# Nanobody substitutions against an actinomycete thioredoxin

The target is thioredoxin from Actinomycetes, a small protein of a family known for reducing disulfide bonds.

Target sequence: MSDHATVTVTDDSFQDDVVSSNKPVLVDFWATWCGPCKMVAPVLEEIAKDHGDALTIAKLDVDANPETARAFQVTSIPTLILFQNGEATKRIVGAKSKSALLRELDGVV

Starting nanobody: QVQLVESGGGLVQAGGSLRLSCAASRSLDGIYSIGWYRQAPGKQRELVADIILRTRTKYADSVKGRFTIARDNAKNTAYLQMNSLKPEDTAVYYCNASELSNPSKRLWGQGTQVTVSS

Structure prediction before any mutation:
């Protein structure tokens, strides 16, 4: 099976895993208490499997990693932020279907 | 873009201490990282210390336990406290920062010379 699964990132690893990444990184800001986040998780696993060569899917728990969430002004979850060459280029707020997410990622995947 | 001005360099005897300052032209709330690199003659510029986000510090192995980086948000300034200085710490020390708008783009000050005599 491919190793294009989602990647866990933290306040400590964000620099290396997201900012310094050679691939675009879609960061899922989530928490264990967030029902809609759980609905998005399997969709993100599918995208990671299907498009892992073009895009990394990262997951960041906002309760455990408040510095990154605060820095990027994540005030509701789920929020997905696309980083390209270390720059935040798109923000997707709320749970979305796979087709809606892929539409937002047009030109990336 | 933020502008960075270093100060506090100079000549010091081995075993001594110096405190470098890096004044930023805007609020550190907009800064993703701020820190220090150094370059000795004939060598590549190397990381010394960095604060990523607000509290995540990173140090080169060669300075761990001797150097401490801190930020003062009220003064928009980062500090590098350098203790137990050694001749091999002699270098030009550059402040650097990146902004939240583009965390991967490093912006540099003009540098301040630190010379440690034996």
């Amino acid at each position: 099976m491919s190793d294009h699964a989602t990647v866990t990132v933290t306040d400590d690893s964000f620099q290396d895993d997201v900012v310094s990444s050679n691939k675009p990184v879609l960061v899922d800001f989530w928490a264990t208490w967030c029902g809609p986040c759980k609905m998005v998780a399997p969709v993100l696993e599918e995208i990671a499997k299907d498009h892992g060569d073009a895009l990394t899917i990262a997951k960041l728990d906002v309760d455990a990693n408040p510095e990154t969430a605060r820095a990027f002004q994540v005030t509701s979850i789920p929020t997905l932020i696309l980083f390209q060459n270390g720059e935040a280029t798109k923000r997707i707020v709320g749970a979305k279907s796979k087709s809606a997410l892929l539409r937002e990622l047009d030109g990336v995947v | 873009q933020v502008q960075l001005v270093e100060s506090g360099g100079g000549l010091v005897q081995a075993g001594g201490s110096l405190r470098l300052s890096c004044a930023a032209s805007r609020s550190l709330d907009g800064i993703y990282s701020i820190g220090w690199y150094r370059q000795a003659p004939g060598k590549q510029r190397e990381l010394v210390a960095d604060i990523i986000l607000r509290t995540r510090t990173k140090y080169a192995d060669s300075v761990k336990g001797r150097f401490t980086i801190a930020r003062d948000n009220a003064k928009n300034t980062a500090y590098l406290q350098m203790n137990s200085l050694k001749p091999e710490d002699t270098a030009v020390y550059y402040c650097n920062a990146s902004e939240l708008s583009n965390p991967s783009k490093r912006l540099w000050g003009q540098g301040t010379q630190v010379t440690v005599s034996s």

The target site combines helix residues (F14, Q15, V19, E67, T68, R70, A71, F72), strand residues (F83, E87, A88) and loop residues (D11, D12, Q73, N85, G86). Numbering is sequential along each chain, without an antibody numbering scheme.

All structures and outcomes here are computed predictions, and none has been measured. Each variant is compared with the template, the best design so far.

## I52Y and T55G

Is the binder improved by I52Y with T55G? It appears not; predicted binding worsens sharply. In the binder's CDR2, I52 rests against target Q15, while T55 hydrogen-bonds to target E67 through both side chain and backbone. The variant has no reliable pose. Added bulk at 52 or the lost hydroxyl at 55 could be responsible.

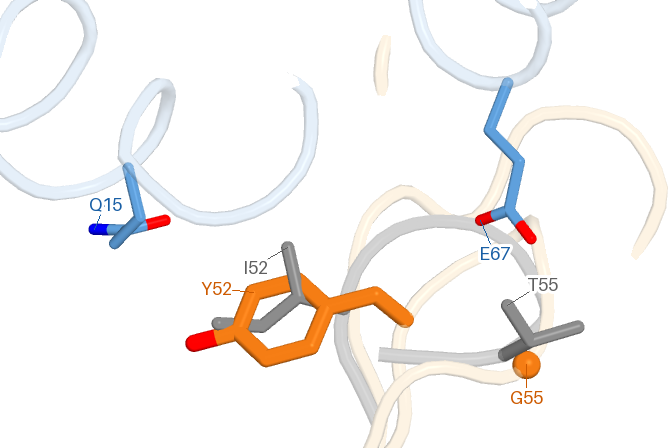
I52Y and T55G near target Q15 and E67, overlaid on the template's pose, with old side chains gray, new ones orange and target residues blue. Each close-up shows one of several predicted models, with close polar atoms joined by dashes; the discussion ignores those that don't recur across predictions.

## R56G and N102D

Would a variant with R56G and N102D beat the template? Probably not; it is predicted to fall far short. Binder R56, in CDR2, forms salt bridges with target D11, D12 and E67, whereas CDR3's N102 only grazes target N85, G86 and E87. No dependable pose emerges. Removing positive charge and adding negative charge plausibly suits this acidic surface poorly, though the two effects cannot be separated.

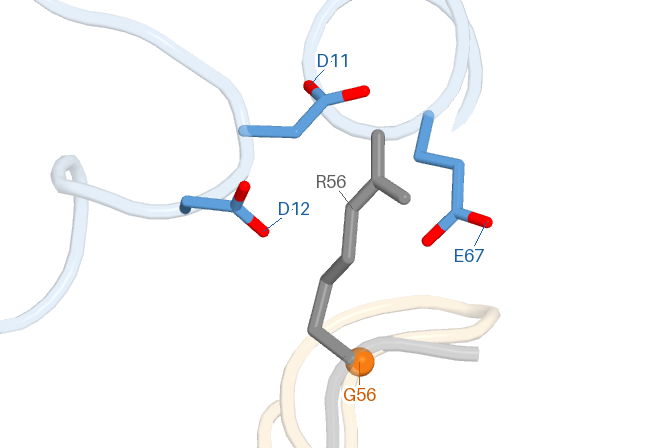
R56G, overlaid on the template's pose, beside target D11, D12 and E67.

## L53Y

Does L53Y cost any binding? Yes, the prediction shows a loss. Binder L53, in CDR2, nestles against target D11, E67 and T68. With tyrosine the placement becomes uncertain, suggesting that this spot fits leucine's branched shape better than a long, rigid ring.

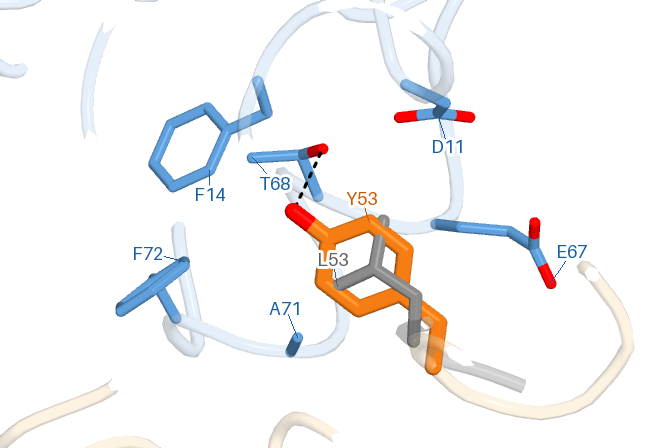
L53Y among target D11, E67, T68 and their neighbors.

## R54Y and P103H

Is R54Y with P103H beneficial, detrimental or neutral? Strongly detrimental, by prediction. Binder R54, in CDR2, hydrogen-bonds through its backbone to target E67, and CDR3's P103 touches target V19. The variant cannot be placed with confidence. It removes a like-charge pairing with target R70, but any relief may be outweighed by the new rings or the loss of proline's rigidity.

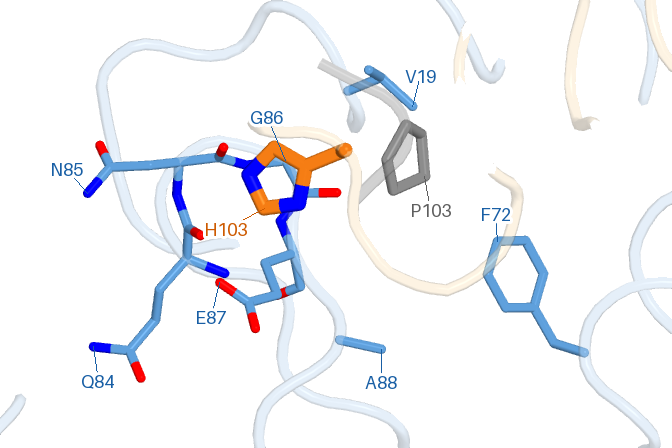
P103H, overlaid on the template's pose, near target V19, F72 and G86.

## L53H and P103D

Does L53H with P103D reduce affinity? Yes, predicted affinity drops steeply. The template's L53 lies against target D11, E67 and T68, and its P103 against target V19. Both become polar, and no convincing pose remains. Lost nonpolar contact at either position is a possible cause.

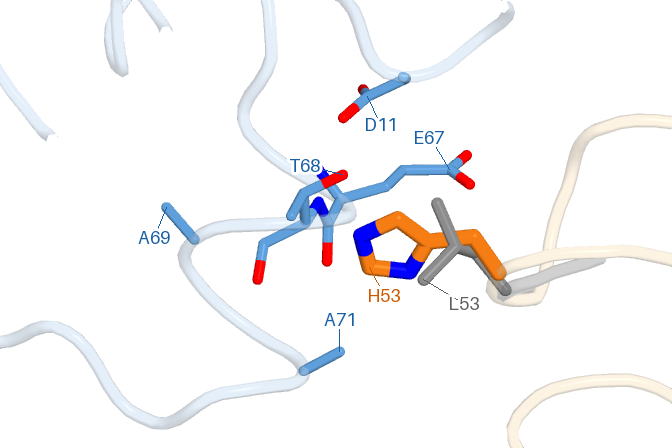
L53H, overlaid on the template's pose, near target D11, E67 and T68.

## G30D and S104A

Is the binder improved by G30D with S104A? It appears so; predicted binding strengthens. Binder position 30, in CDR1, has no lasting target contact before or after. In CDR3, S104 hydrogen-bonds to the backbone of target N85, whereas A104 sits against target G86. A methyl group may fit well beside glycine, or D30 may act indirectly, so neither earns sole credit. Both substitutions enter the template.

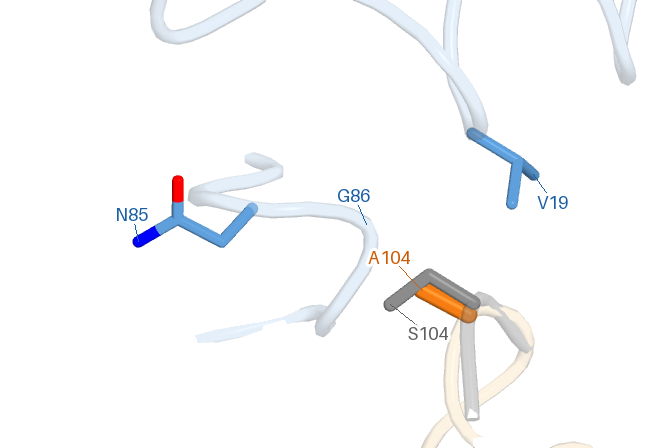
S104A beside target V19, N85 and G86.

## R54W

Would R54W beat this new template? Probably not; its expected binding is far weaker. Binder R54 bonds to target E67 through its backbone and lies near the positive target R70. Tryptophan could keep that bond and end the repulsion, yet it gives no trustworthy pose. The contacts do not explain the loss.

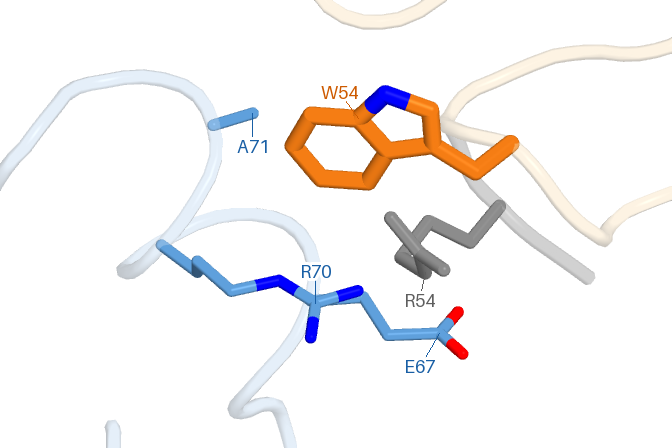
R54W near target E67, R70 and A71.

## R56N

Does R56N cost any binding? Yes, a great deal in the prediction. Binder R56's salt bridges with target D11, D12 and E67 give way to a hydrogen bond from N56 to the backbone of D12. Binder L53 also exchanges target D11 for A71. A short, neutral amide apparently cannot replace arginine's reach and charge.

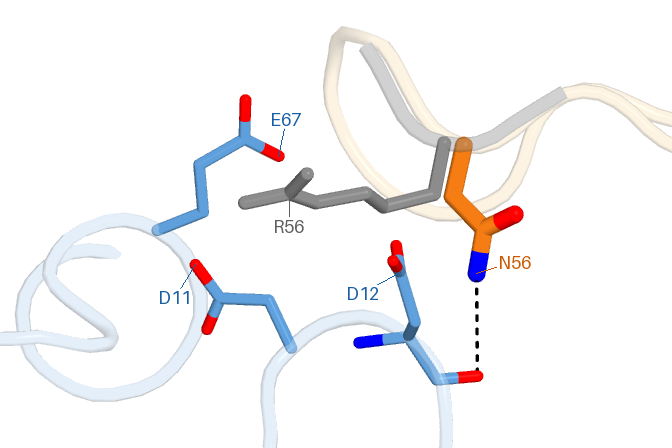
R56N facing target D11, D12 and E67.

## L53E and P103I

Is L53E with P103I beneficial, detrimental or neutral? It is predicted to be highly detrimental. Binder L53 meets target D11, E67 and T68, and P103 touches both V19 and F72 in this template. The variant's pose is unresolved. Glutamate may be repelled by the target's acids, while isoleucine, although nonpolar, lacks proline's backbone constraint.

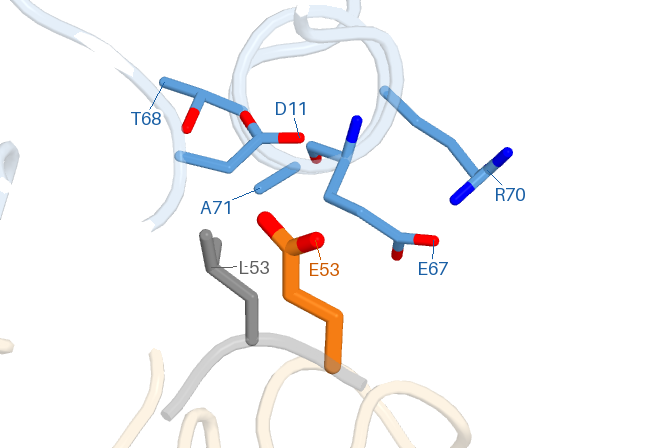
L53E near target D11, E67 and T68.

## S101K and P103R

Does S101K with P103R reduce affinity? Yes, modelled affinity falls greatly. In CDR3, binder S101 just brushes target E87, and P103 lies against target V19 and F72. No credible pose results. Lysine could in principle pair with E87, but a long, charged arginine seems ill suited to the nonpolar patch. Neither substitution is tested alone.

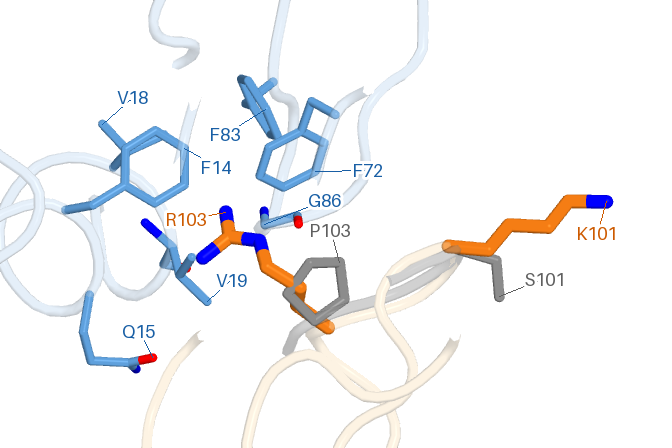
S101K and P103R, overlaid on the template's pose, with target residues including V19, F72 and F83.

## Y32W and R56N

Is the binder improved by Y32W with R56N? It appears not; predicted binding is much worse. In CDR1, W32 keeps Y32's contacts with target F14 and V19 and its hydrogen bond to Q15, and adds F72. N56, however, trades the salt bridges for a bond to the backbone of target D11. Binder L53 shifts from target D11 and T68 to A71, and T55 loses its backbone bond to E67. R56N alone causes a large loss, so tryptophan's own effect remains unclear.

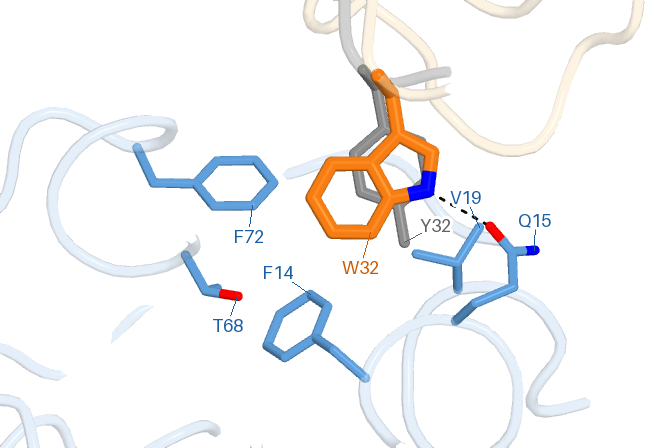
Y32W among target F14, Q15, V19 and F72.

## Y32R

Would Y32R beat the template? Probably not; it is predicted to trail by a wide margin. Binder Y32 covers target F14 and V19 while hydrogen-bonding to Q15. Arginine leaves the pose in doubt, probably because it replaces an aromatic face with a charge beside hydrophobic residues.

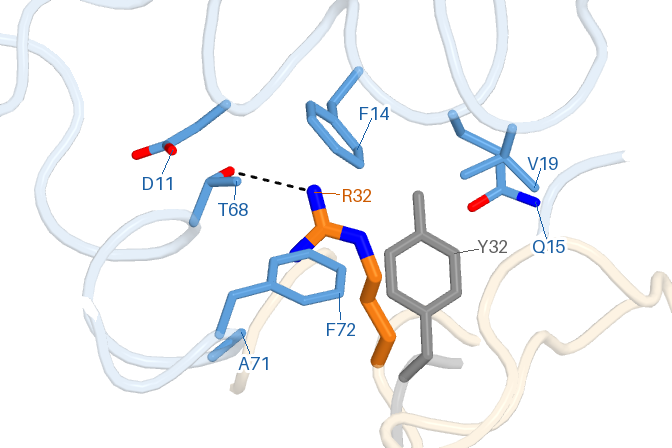
Y32R near target F14, Q15, V19 and F72.

## R56L

Does R56L cost any binding? Yes, the computed loss is large. Leucine cannot reproduce binder R56's salt bridges with target D11, D12 and E67, and no firm pose is found. As with asparagine, the result suggests that this acidic cluster needs a positive partner.

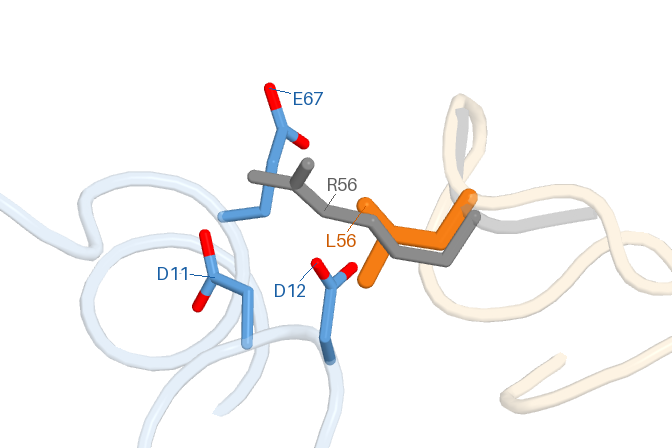
R56L beside target D11, D12 and E67.

## L100P

Is L100P beneficial, detrimental or neutral? The prediction says beneficial. In CDR3, P100 retains leucine's contacts with target A71 and F72, and the gains appear elsewhere. Binder S101 forms a backbone-to-backbone hydrogen bond with target A88, Y32 reaches target F72, and R54 settles against target E67. Proline may hold the loop in a shape that fits the site. L100P joins the template.

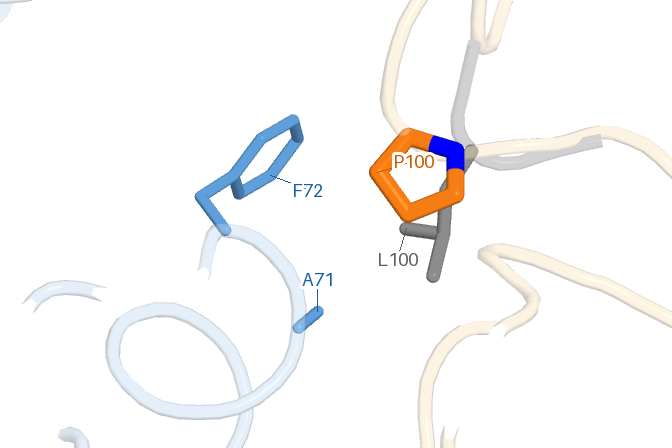
L100P against target A71 and F72.

## D29N

Does D29N reduce affinity? No, predicted affinity seems about steady. In CDR1, binder D29's salt bridge with target R70 gives way to a hydrogen bond from N29's backbone. Binder R54 trades its backbone bond and close fit with target E67 for a salt bridge, and now touches R70, while L53 loses target T68. These changes may roughly cancel, and the template keeps D29.

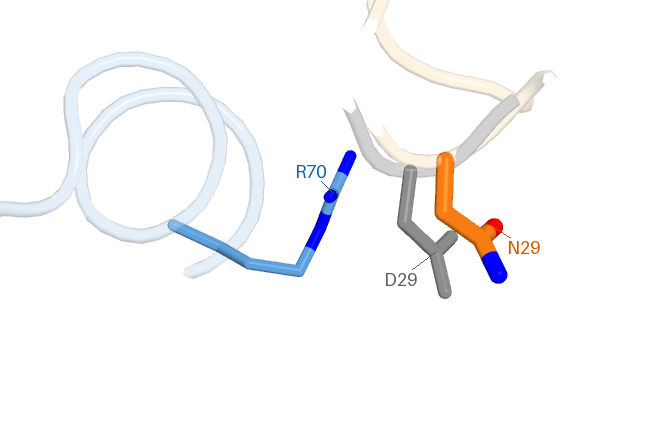
D29N beside target R70.

## Y32L and R54K

Is the binder improved by Y32L with R54K? It appears not; expected binding weakens severely. Binder Y32 contacts target F14, V19 and F72 and hydrogen-bonds to Q15, while R54 lies along target E67. The variant has no well-defined pose. Leucine lacks tyrosine's ring and hydroxyl, and lysine keeps arginine's charge but not its flat tip, so either could contribute.

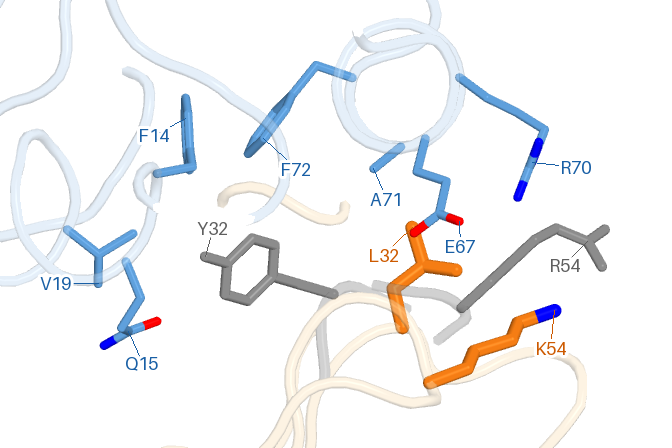
Y32L and R54K with target residues including F14, Q15, E67 and F72.

## The resulting design

The best design carries G30D, S104A and L100P. It is predicted to bind far better than the starting nanobody, with moderate confidence in the modelled interface.

Final sequence: QVQLVESGGGLVQAGGSLRLSCAASRSLDDIYSIGWYRQAPGKQRELVADIILRTRTKYADSVKGRFTIARDNAKNTAYLQMNSLKPEDTAVYYCNASEPSNPAKRLWGQGTQVTVSS

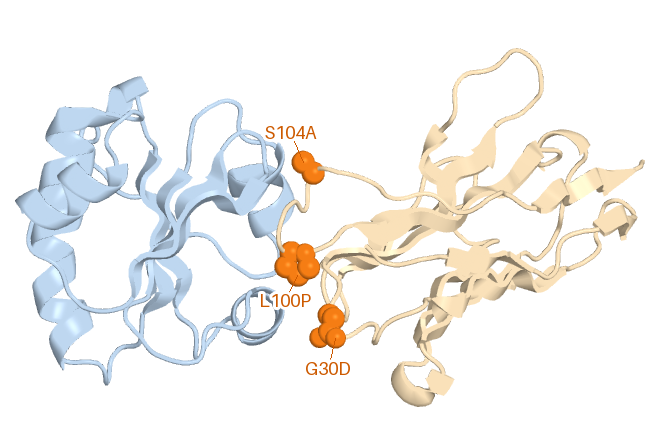
The final complex, with the target pale blue, the binder pale orange and side chains that differ from the start as orange spheres.

## What this target wants

The predictions favor a binder that satisfies an acidic cluster and a neighboring hydrophobic patch together. At the cluster, they favor arginine at binder position 56 to bridge target D11, D12 and E67, with L53 fitted alongside and T55 hydrogen-bonding to E67. R54 is best retained despite the nearby target R70.

At the patch, they favor an aromatic residue at binder position 32 that covers target F14, V19 and F72 and hydrogen-bonds to Q15. Compact nonpolar residues suit CDR3: proline at 100 against target A71 and F72, proline at 103 against V19 and F72, and possibly alanine at 104, which is tested only with D30. Binder position 29 accepts aspartate or asparagine.

The predictions argue against neutral side chains at 56, large rings at 53 or 54, and arginine at 32. Replacing I52, T55 or P103 also looks risky, although that evidence comes only from paired substitutions.